# Side-chain changes in a minibinder for molybdopterin adenylyltransferase

The target is molybdopterin adenylyltransferase from Actinomycetota.

Target sequence: MGPLPALVITVSDRSFSGEREDRGGPIAVGLLRDAGWHCPDAEIVADGIDSVADALRRASARGIRLVVTTGGTGVGPRDLTPEGTRRVITREIPGIAEELRRSGLADTPLSVLSRGLAGIVDPAGMLVVNLPGSTRAVASGVPVVLSVAGHILDQVEGGDHS

Starting binder: PPNLTPAEQEVFEAALRQELYASFLRGSPPYQEYIEAYERYLAEEDLTSMDDIAQAIEDTADEYIAAVRAAQ

Structure prediction before any mutation:
């Protein structure tokens, strides 16, 4: 069995329109590839509940096992990534989001404002984790995801995790 | 600050980032050395989202830290 497939989804109206370069997506992709995941270039989608939910459903249908999103987790009116994610996940894993907020305090006191989620899309068994959109949040957050992703996916398939 | 250990440098840089976030939220830069980098990022960014604001602060901090290191 080859490396597990992962996907990075950048959620940003400005990156989607081409107004702003996606700087975080390539960093996340690089970290996932360095950790041994098969990860294509990041996809870019607009902010919005339906935009995020549709992207996650497409990833699930493609057999992606891990999705990392970046952007749209704050408290602005277009920050709707958690709501879109909630439409798709069937089991939330609150501890991942809690650890991301806690470890993110080293980057910014505003880490507590992230509304990001993490969870499993059943029956596919795809893990989804929301990250904030800044490059430092991606650089510090992807290692947190990687520290548990393999174990979670083993458990989803009924594996022994001893 | 002169010749810090790697651990001390990490603490120093974390404190600078925290201060830049606090000063940005207050609407006033804390030190003259920050002002030039801070104003450059504010002038170059359309800061209409929380992710863009966070990115501008991070870039300002990185630029300031790089300037401090180059002066050592």
């Amino acid at each position: 069995m080859g490396p597990l497939p992962a996907l990075v989804i950048t959620v940003s109206d400005r990156s989607f329109s081409g107004e702003r370069e996606d700087r975080g997506g390539p960093i996340a992709v690089g970290l996932l590839r360095d950790a041994g995941w098969h990860c294509p270039d990041a996809e870019i989608v607009a902010d919005g509940i339906d935009s995020v939910a549709d992207a996650l459903r497409r990833a699930s249908a493609r057999g992606i096992r891990l999705v990392v999103t970046t952007g749209g987790t704050g408290v602005g009116p277009r920050d709707l990534t958690p709501e879109g994610t909630r439409r798709v996940i069937t089991r939330e894993i609150p501890g991942i989001a809690e650890e991301l907020r806690r470890s993110g305090l080293a980057d910014t006191p505003l880490s507590v404002l992230s509304r990001g989620l993490a969870g499993i899309v059943d029956p596919a068994g795809m893990l989804v984790v929301n990250l904030p959109g800044s490059t430092r949040a991606v650089a510090s957050g992807v290692p947190v995801v990687l520290s548990v992703a393999g174990h979670i996916l083993d458990q989803v398939e009924g594996g022994d995790h001893s | 600050p002169p010749n810090l250990t790697p651990a001390e440098q990490e603490v120093f840089e974390a404190a600078l980032r925290q201060e830049l976030y606090a000063s940005f939220l207050r609407g006033s830069p804390p030190y003259q050395e920050y002002i030039e980098a801070y104003e450059r990022y504010l002038a170059e960014e359309d800061l209409t989202s929380m992710d863009d604001i966070a990115q501008a602060i991070e870039d300002t901090a990185d630029e300031y830290i790089a300037a401090v290191r180059a002066a050592q």

All structures and binding outcomes here are computed predictions, not measurements.

## Candidate 1

The binder's Tyr21, in helix 1, rests against target Thr108, Pro109 and Leu110, while its Gln55, in helix 3, contacts target Ser134 and hydrogen-bonds to Thr135. What happens with leucine in place of Tyr21 and tyrosine in place of Gln55?

Result: The pair is predicted to diminish binding sharply, and no reliable complex emerges. Losing either the aromatic ring at 21 or the amide at 55 could be responsible.

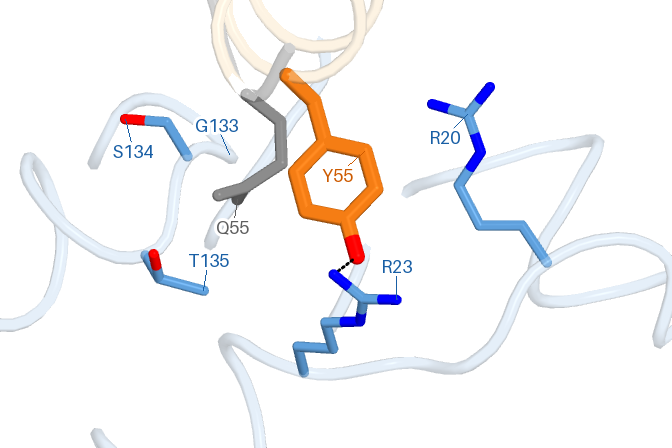
Tyrosine (orange) in place of Gln55 (gray), with target Arg20, Arg23, Ser134 and Thr135 (blue). Throughout, dashed lines are the polar contacts of just the one model drawn; some don't hold up in repeat predictions, and the text doesn't count them.

## Candidate 2

In a binder loop, the backbone of Asp46 hydrogen-bonds to target Arg14; in helix 3, Met50 grazes target Asp79. What follows from asparagine in place of Asp46 and glutamine in place of Met50?

Result: These changes are predicted to boost binding, and both enter the parent sequence. Asn46 holds no lasting contact, while Gln50 brushes target Gly74 and Leu113. Such light contacts do not reveal which change helps.

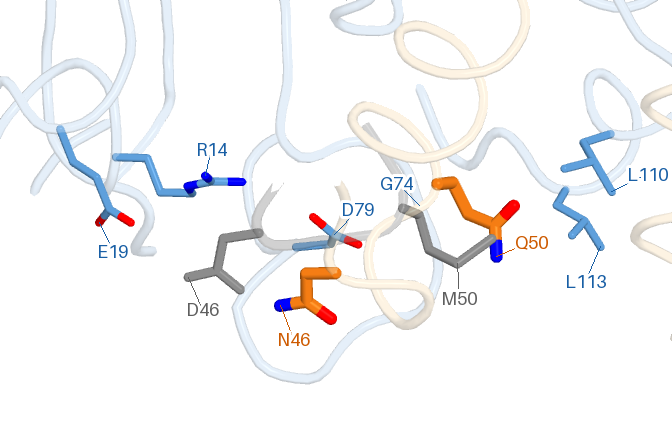
Glutamine in place of Met50 and asparagine in place of Asp46, with target Arg14, Gly74, Asp79 and Leu113.

## Candidate 3

Consider again the binder's Tyr21, lying on target Thr108, Pro109 and Leu110. Can arginine in place of Tyr21 do that job?

Result: Predicted binding diminishes greatly, and the binder cannot be placed with confidence. This largely nonpolar patch probably suits an aromatic ring better than a flexible, charged chain.

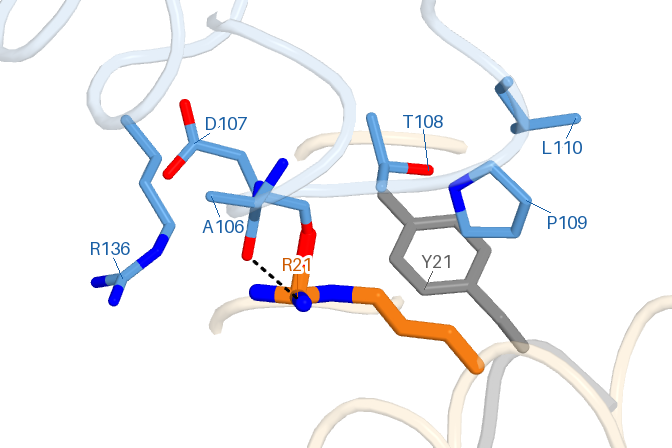
Arginine in place of Tyr21, with target Thr108, Pro109, Leu110 and Arg136.

## Candidate 4

Neither Ile57 nor Ala71, both in binder helix 3, steadily touches the target. Do methionine in place of Ile57 and glutamate in place of Ala71 matter?

Result: A large boost in binding is predicted, and both are carried forward. Met57 just reaches target Leu110, while Glu71 makes no steady contact. Binder Gln50 settles against target Gly74 and Leu113, and binder Tyr21 against target Asp107, although binder Glu45 loses its salt bridge to target Arg20. Flexible methionine may improve the seating, but the two changes are not tested separately.

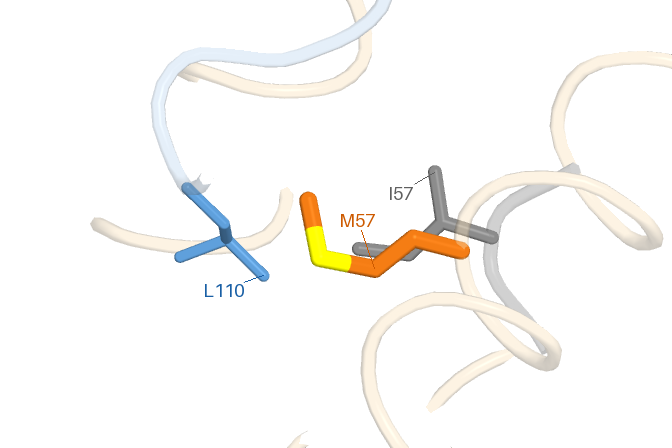
Methionine in place of Ile57, with target Leu110.

## Candidate 5

Asp51, in binder helix 3, hydrogen-bonds to the backbone of target Gly72 and Gly133, yet sits near the target's like-charged Asp79. What does tyrosine in place of Asp51 do?

Result: It is predicted to diminish binding severely, leaving no trustworthy pose. Glycines expose their backbone to a compact carboxylate, and a bulky ring probably cannot fit the same space.

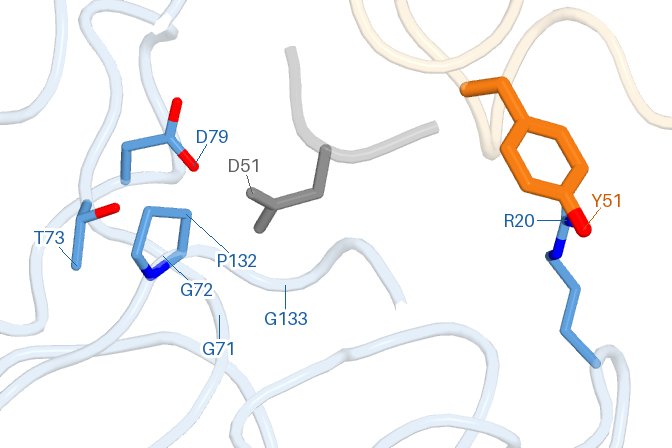
Tyrosine in place of Asp51, overlaid on the parent's pose, with target Gly72, Asp79 and Gly133.

## Candidate 6

The backbone of Glu45, in binder helix 2, hydrogen-bonds to target Arg14, and binder Gln50 leans on target Gly74 and Leu113. How about leucine in place of Glu45 and glycine in place of Gln50?

Result: Together they are predicted to diminish binding greatly. Neither new residue keeps hold of the target. Glycine offers no side chain and can loosen a helix, though the leucine may share the blame.

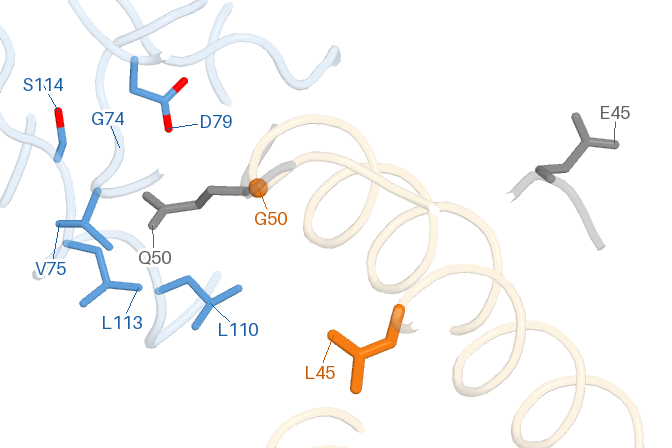
Glycine in place of Gln50 and leucine in place of Glu45, with target Gly74, Val75 and Leu113.

## Candidate 7

Binder Ser49, a loop residue without a steady partner, precedes Gln50, which meets target Gly74 and Leu113. What would you expect from aspartate in place of Ser49 and leucine in place of Gln50?

Result: Modelled binding is much diminished. Asp49 lies near target Asp79, Leu50 only skims target Val75 and Asp79, and binder Gln55 leaves target Arg23. Repulsion between the aspartates is a plausible contributor.

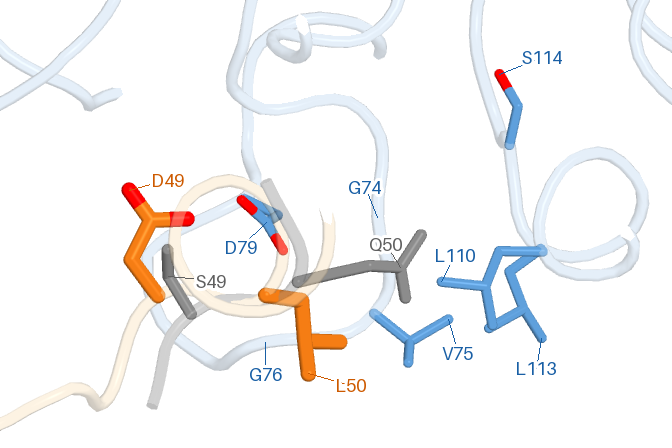
Leucine in place of Gln50 and aspartate in place of Ser49, with target Gly74, Val75, Asp79 and Leu113.

## Candidate 8

In binder helix 3, Gln50 contacts target Gly74 and Leu113, whereas Ala61 has no regular partner. How does leucine in place of Gln50 fare alongside glycine in place of Ala61?

Result: This pairing is predicted to diminish binding steeply, with no dependable arrangement of the chains. Glycine may destabilize the helix bearing much of the interface, but its effect is not isolated.

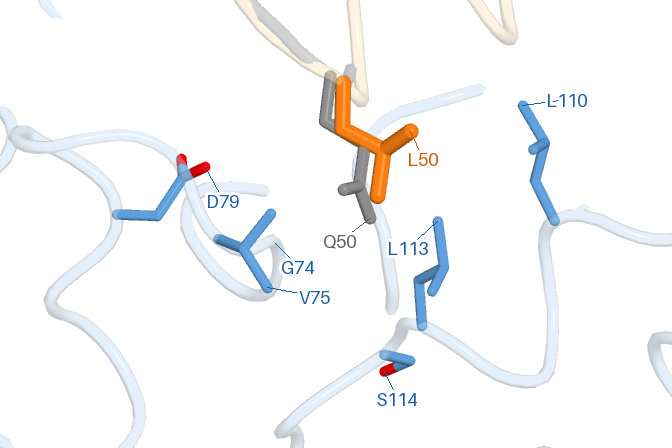
Leucine in place of Gln50, with target Gly74, Leu110 and Leu113.

## Candidate 9

Arg17, in binder helix 1, lies against target Arg136 despite their shared positive charge. What comes of phenylalanine in place of Arg17?

Result: The change is predicted to diminish binding strongly. Phe17 contacts target Asp107 and Arg136, and binder Glu45 and Asp62 gain salt bridges to target Arg20 and Arg136, respectively. However, binder Gln50 leaves target Leu113, and binder Glu58 loses its hydrogen bond to target Thr135. The ring may shift the binder unfavorably.

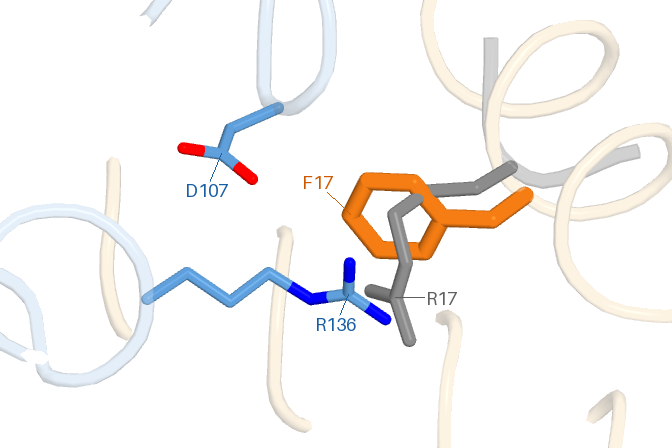
Phenylalanine in place of Arg17, with target Asp107 and Arg136.

## Candidate 10

Pro29 occupies a binder loop with no sustained target contact. Does glycine in place of Pro29 make a difference?

Result: It is predicted to boost binding and joins the parent sequence. Gly29 also stays off the target, so contacts do not explain the gain. Perhaps a freer loop lets the helices settle better.

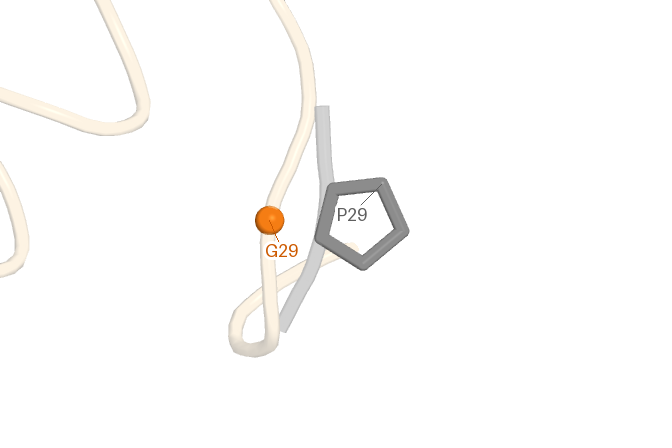
Glycine in place of Pro29, with no target residue close enough to show.

## Candidate 11

Binder Tyr21 now covers target Thr108 and Pro109, while binder Gln50 touches target Gly74 and Leu113 and hydrogen-bonds to the Val75 backbone. What of arginine in place of Tyr21 with glutamate in place of Gln50?

Result: Computed binding diminishes sharply. Arg21 hydrogen-bonds to the backbone of target Ala106 and Asp107 but approaches the positive Arg136. Glu50 keeps the packing without the hydrogen bond, and binder Met57 and Glu58 lose contacts, although Glu58 gains a salt bridge to target Arg136. Given candidate 3, the arginine is a likely cause.

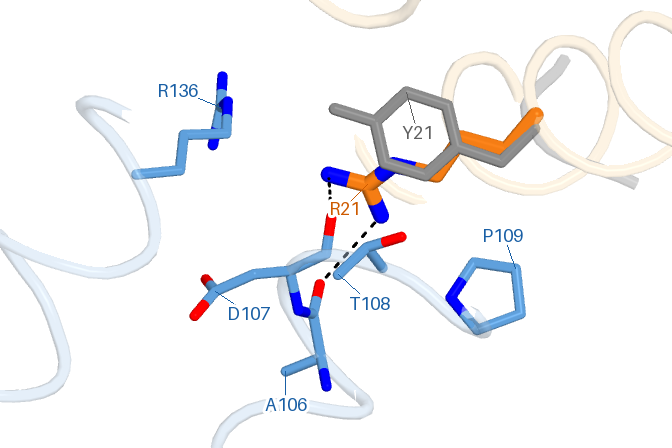
Arginine in place of Tyr21, with target Ala106, Asp107, Pro109 and Arg136.

## Candidate 12

Tyr38, in binder helix 2, has no stable target contact; binder Gln50 engages target Gly74, Val75 and Leu113. Where do phenylalanine in place of Tyr38 and leucine in place of Gln50 lead?

Result: Predicted binding is about unchanged, and the parent sequence stays. Leu50 nestles against target Gly74, Leu110 and Leu113, perhaps offsetting the lost hydrogen bond with nonpolar contact. This casts suspicion on the companion changes in candidates 7 and 8, although their parent sequence differs.

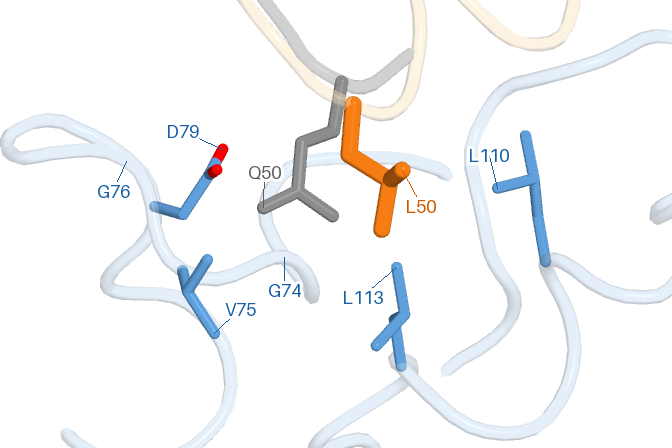
Leucine in place of Gln50, with target Gly74, Val75, Leu110 and Leu113.

## Candidate 13

Stay with binder Gln50, beside target Gly74 and Leu113 and hydrogen-bonded to Val75. How does the site receive tyrosine in place of Gln50?

Result: Tyrosine is predicted to diminish binding. It contacts target Gly74, Leu110 and Leu113 and hydrogen-bonds to the backbone of Leu110 instead of Val75. Binder Glu58 loses its bond to target Thr135, suggesting that the larger ring nudges helix 3.

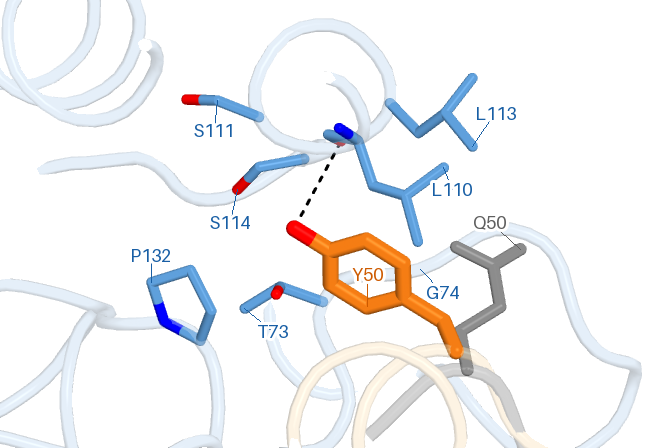
Tyrosine in place of Gln50, with target Gly74, Leu110 and Leu113.

## Candidate 14

On binder helix 3, Ala54 grazes target Leu110 and Ser134, and Glu58 hydrogen-bonds to target Ser134, Thr135 and the Arg136 backbone. What happens with methionine in place of Ala54 and valine in place of Glu58?

Result: Binding is predicted to diminish. Met54 fits against target Thr108, Leu110 and Ser134, but Val58 merely rests on target Arg136. Binder Tyr21 and Met57 leave target Pro109 and Leu110, respectively. The added bulk may not repay the lost hydrogen bonds.

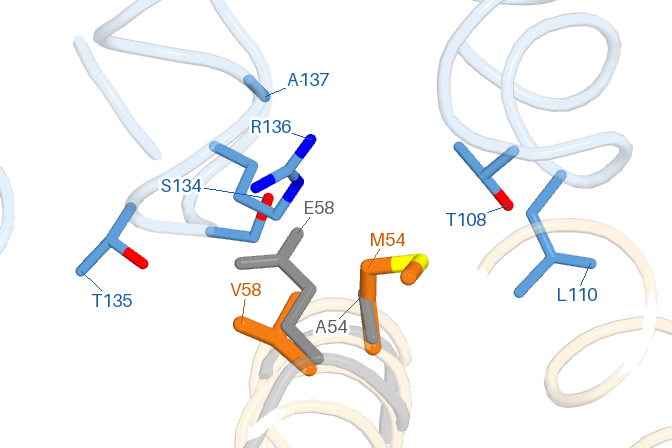
Valine in place of Glu58 and methionine in place of Ala54, with target Leu110, Ser134, Thr135 and Arg136.

## Candidate 15

Binder Asp51 holds the backbone of target Gly72 and Gly133, and Ala54, a helical turn away, lightly meets target Leu110 and Ser134. What about glutamine in place of Asp51 and lysine in place of Ala54?

Result: The pair is predicted to diminish binding greatly, and the binder's placement becomes uncertain. A need for short, charged aspartate would fit both this and candidate 5, though lysine could also crowd the interface.

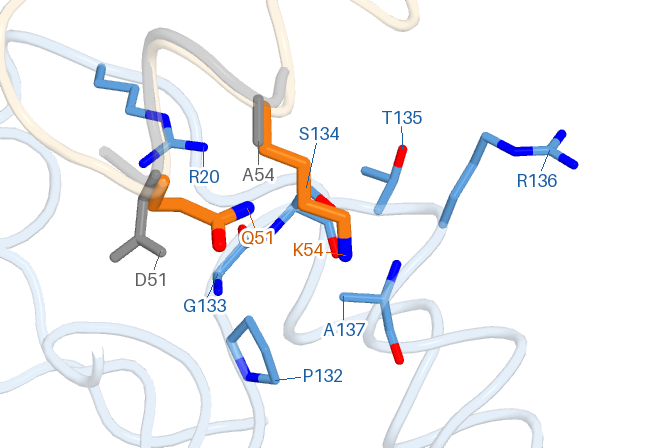
Glutamine in place of Asp51 and lysine in place of Ala54, overlaid on the parent's pose, with target Gly133, Ser134 and Arg136.

## Candidate 16

Binder Arg17 still lies against target Arg136. What does reversing the charge, with aspartate in place of Arg17, bring?

Result: Greatly diminished binding is predicted. Asp17 finds no steady partner. Binder Tyr21 moves from target Thr108 and Pro109 to Asp107 and Arg136, and binder Gln18 loses its bond to target Ala106. Aspartate is probably too short to replace arginine's packing.

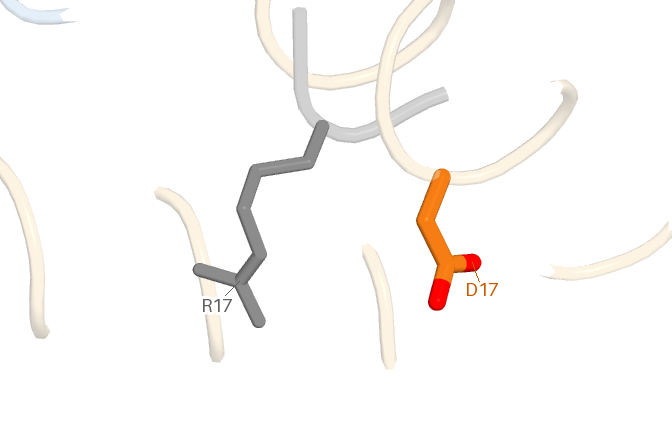
Aspartate in place of Arg17, with the parent binder overlaid on the new pose and no target residue near enough to draw.

## Candidate 17

In binder helix 1, Arg17 touches target Arg136, and Gln18 hydrogen-bonds to the backbone of target Ala106 and Asp107. How do tyrosine in place of Arg17 and arginine in place of Gln18 perform?

Result: They are predicted to diminish binding. Tyr17 contacts target Arg136 and bonds to the Asp107 backbone, while Arg18 bonds to the backbone of target Leu105. Binder Asp62 gains a salt bridge to target Arg136, but binder Met57 leaves target Leu110. As in candidate 9, local gains may cost fit elsewhere.

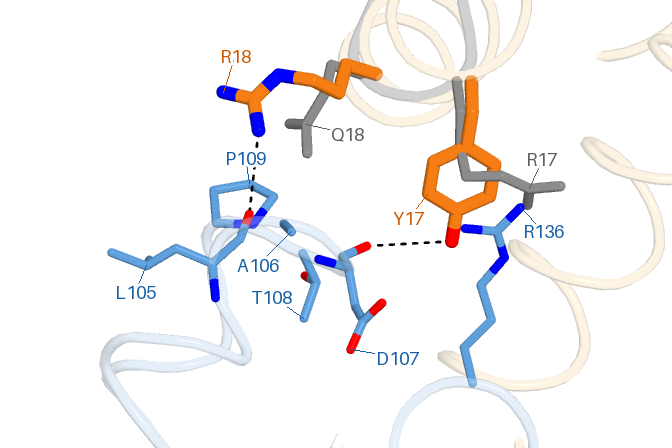
Arginine in place of Gln18 and tyrosine in place of Arg17, with target Leu105, Ala106, Asp107 and Arg136.

## Candidate 18

Asp52, in binder helix 3, forms salt bridges with target Arg14 and Arg20. What is the effect of serine in place of Asp52?

Result: Modelled binding holds roughly level, so the parent sequence stands. Ser52 has no lasting contact, but binder Glu45 pairs with target Arg20, and the backbones of binder Glu45 and Asn46 bond to target Arg14. These contacts may compensate.

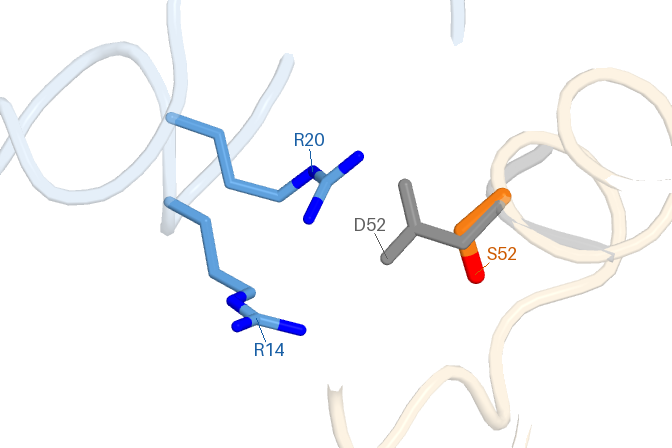
Serine in place of Asp52, with target Arg14 and Arg20.

## Candidate 19

Binder Gln18 hydrogen-bonds to the backbone of target Ala106 and Asp107. How does histidine in place of Gln18 compare?

Result: It is predicted to leave binding much the same and is not kept. His18 lies against those two residues and bonds to the backbone of target Leu105, apparently an even trade between polar side chains.

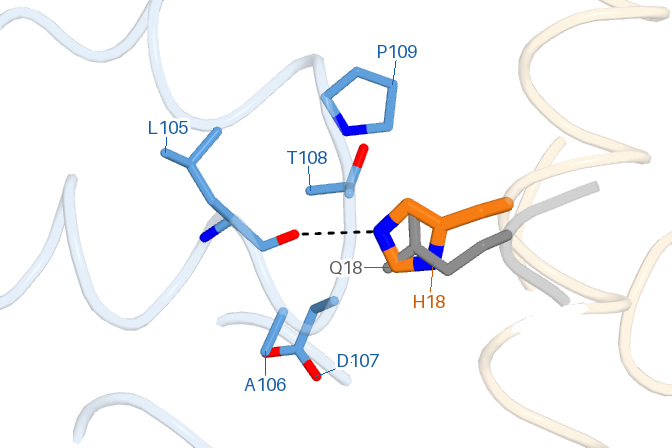
Histidine in place of Gln18, with target Leu105, Ala106 and Asp107.

## What the predictions favor

The best design is candidate 10: PPNLTPAEQEVFEAALRQELYASFLRGSGPYQEYIEAYERYLAEENLTSQDDIAQAMEDTADEYIAAVRAEQ

It carries glycine in place of Pro29, asparagine in place of Asp46, glutamine in place of Met50, methionine in place of Ile57 and glutamate in place of Ala71. Together these are predicted to boost binding greatly over the start, with a confidently modelled interface.

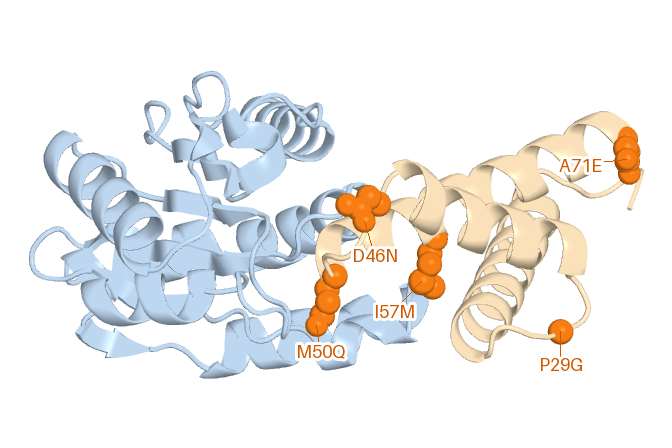
The final complex, with the target pale blue, the binder pale orange and side chains that differ from the start as orange spheres.

On binder helix 3, the predictions favor polar groups matched to the target's backbone and hydroxyls: compact Asp51 at target Gly72 and Gly133, and Gln55 and Glu58 along target Ser134 to Arg136, though these two are only changed in pairs. Position 50 suits a medium-sized side chain, glutamine or possibly leucine, and Met57 supplies nonpolar contact with target Leu110. Binder Asp52 and Asp59 pair with target arginines, but the former appears replaceable and the latter is untested.

On binder helix 1, they favor arginine at 17 despite the nearby like charge, a hydrogen-bonding glutamine or histidine at 18, and tyrosine at 21 over target Thr108 and Pro109. Binder Leu25, never varied, rests on target Leu110, and the following loop does better with glycine than proline at 29.

The predictions argue against a bulky ring at binder position 17, 50 or 51, aspartate at 17 and arginine at 21. More tentatively, they disfavor glycine within helix 3 and added negative charge beside target Asp79.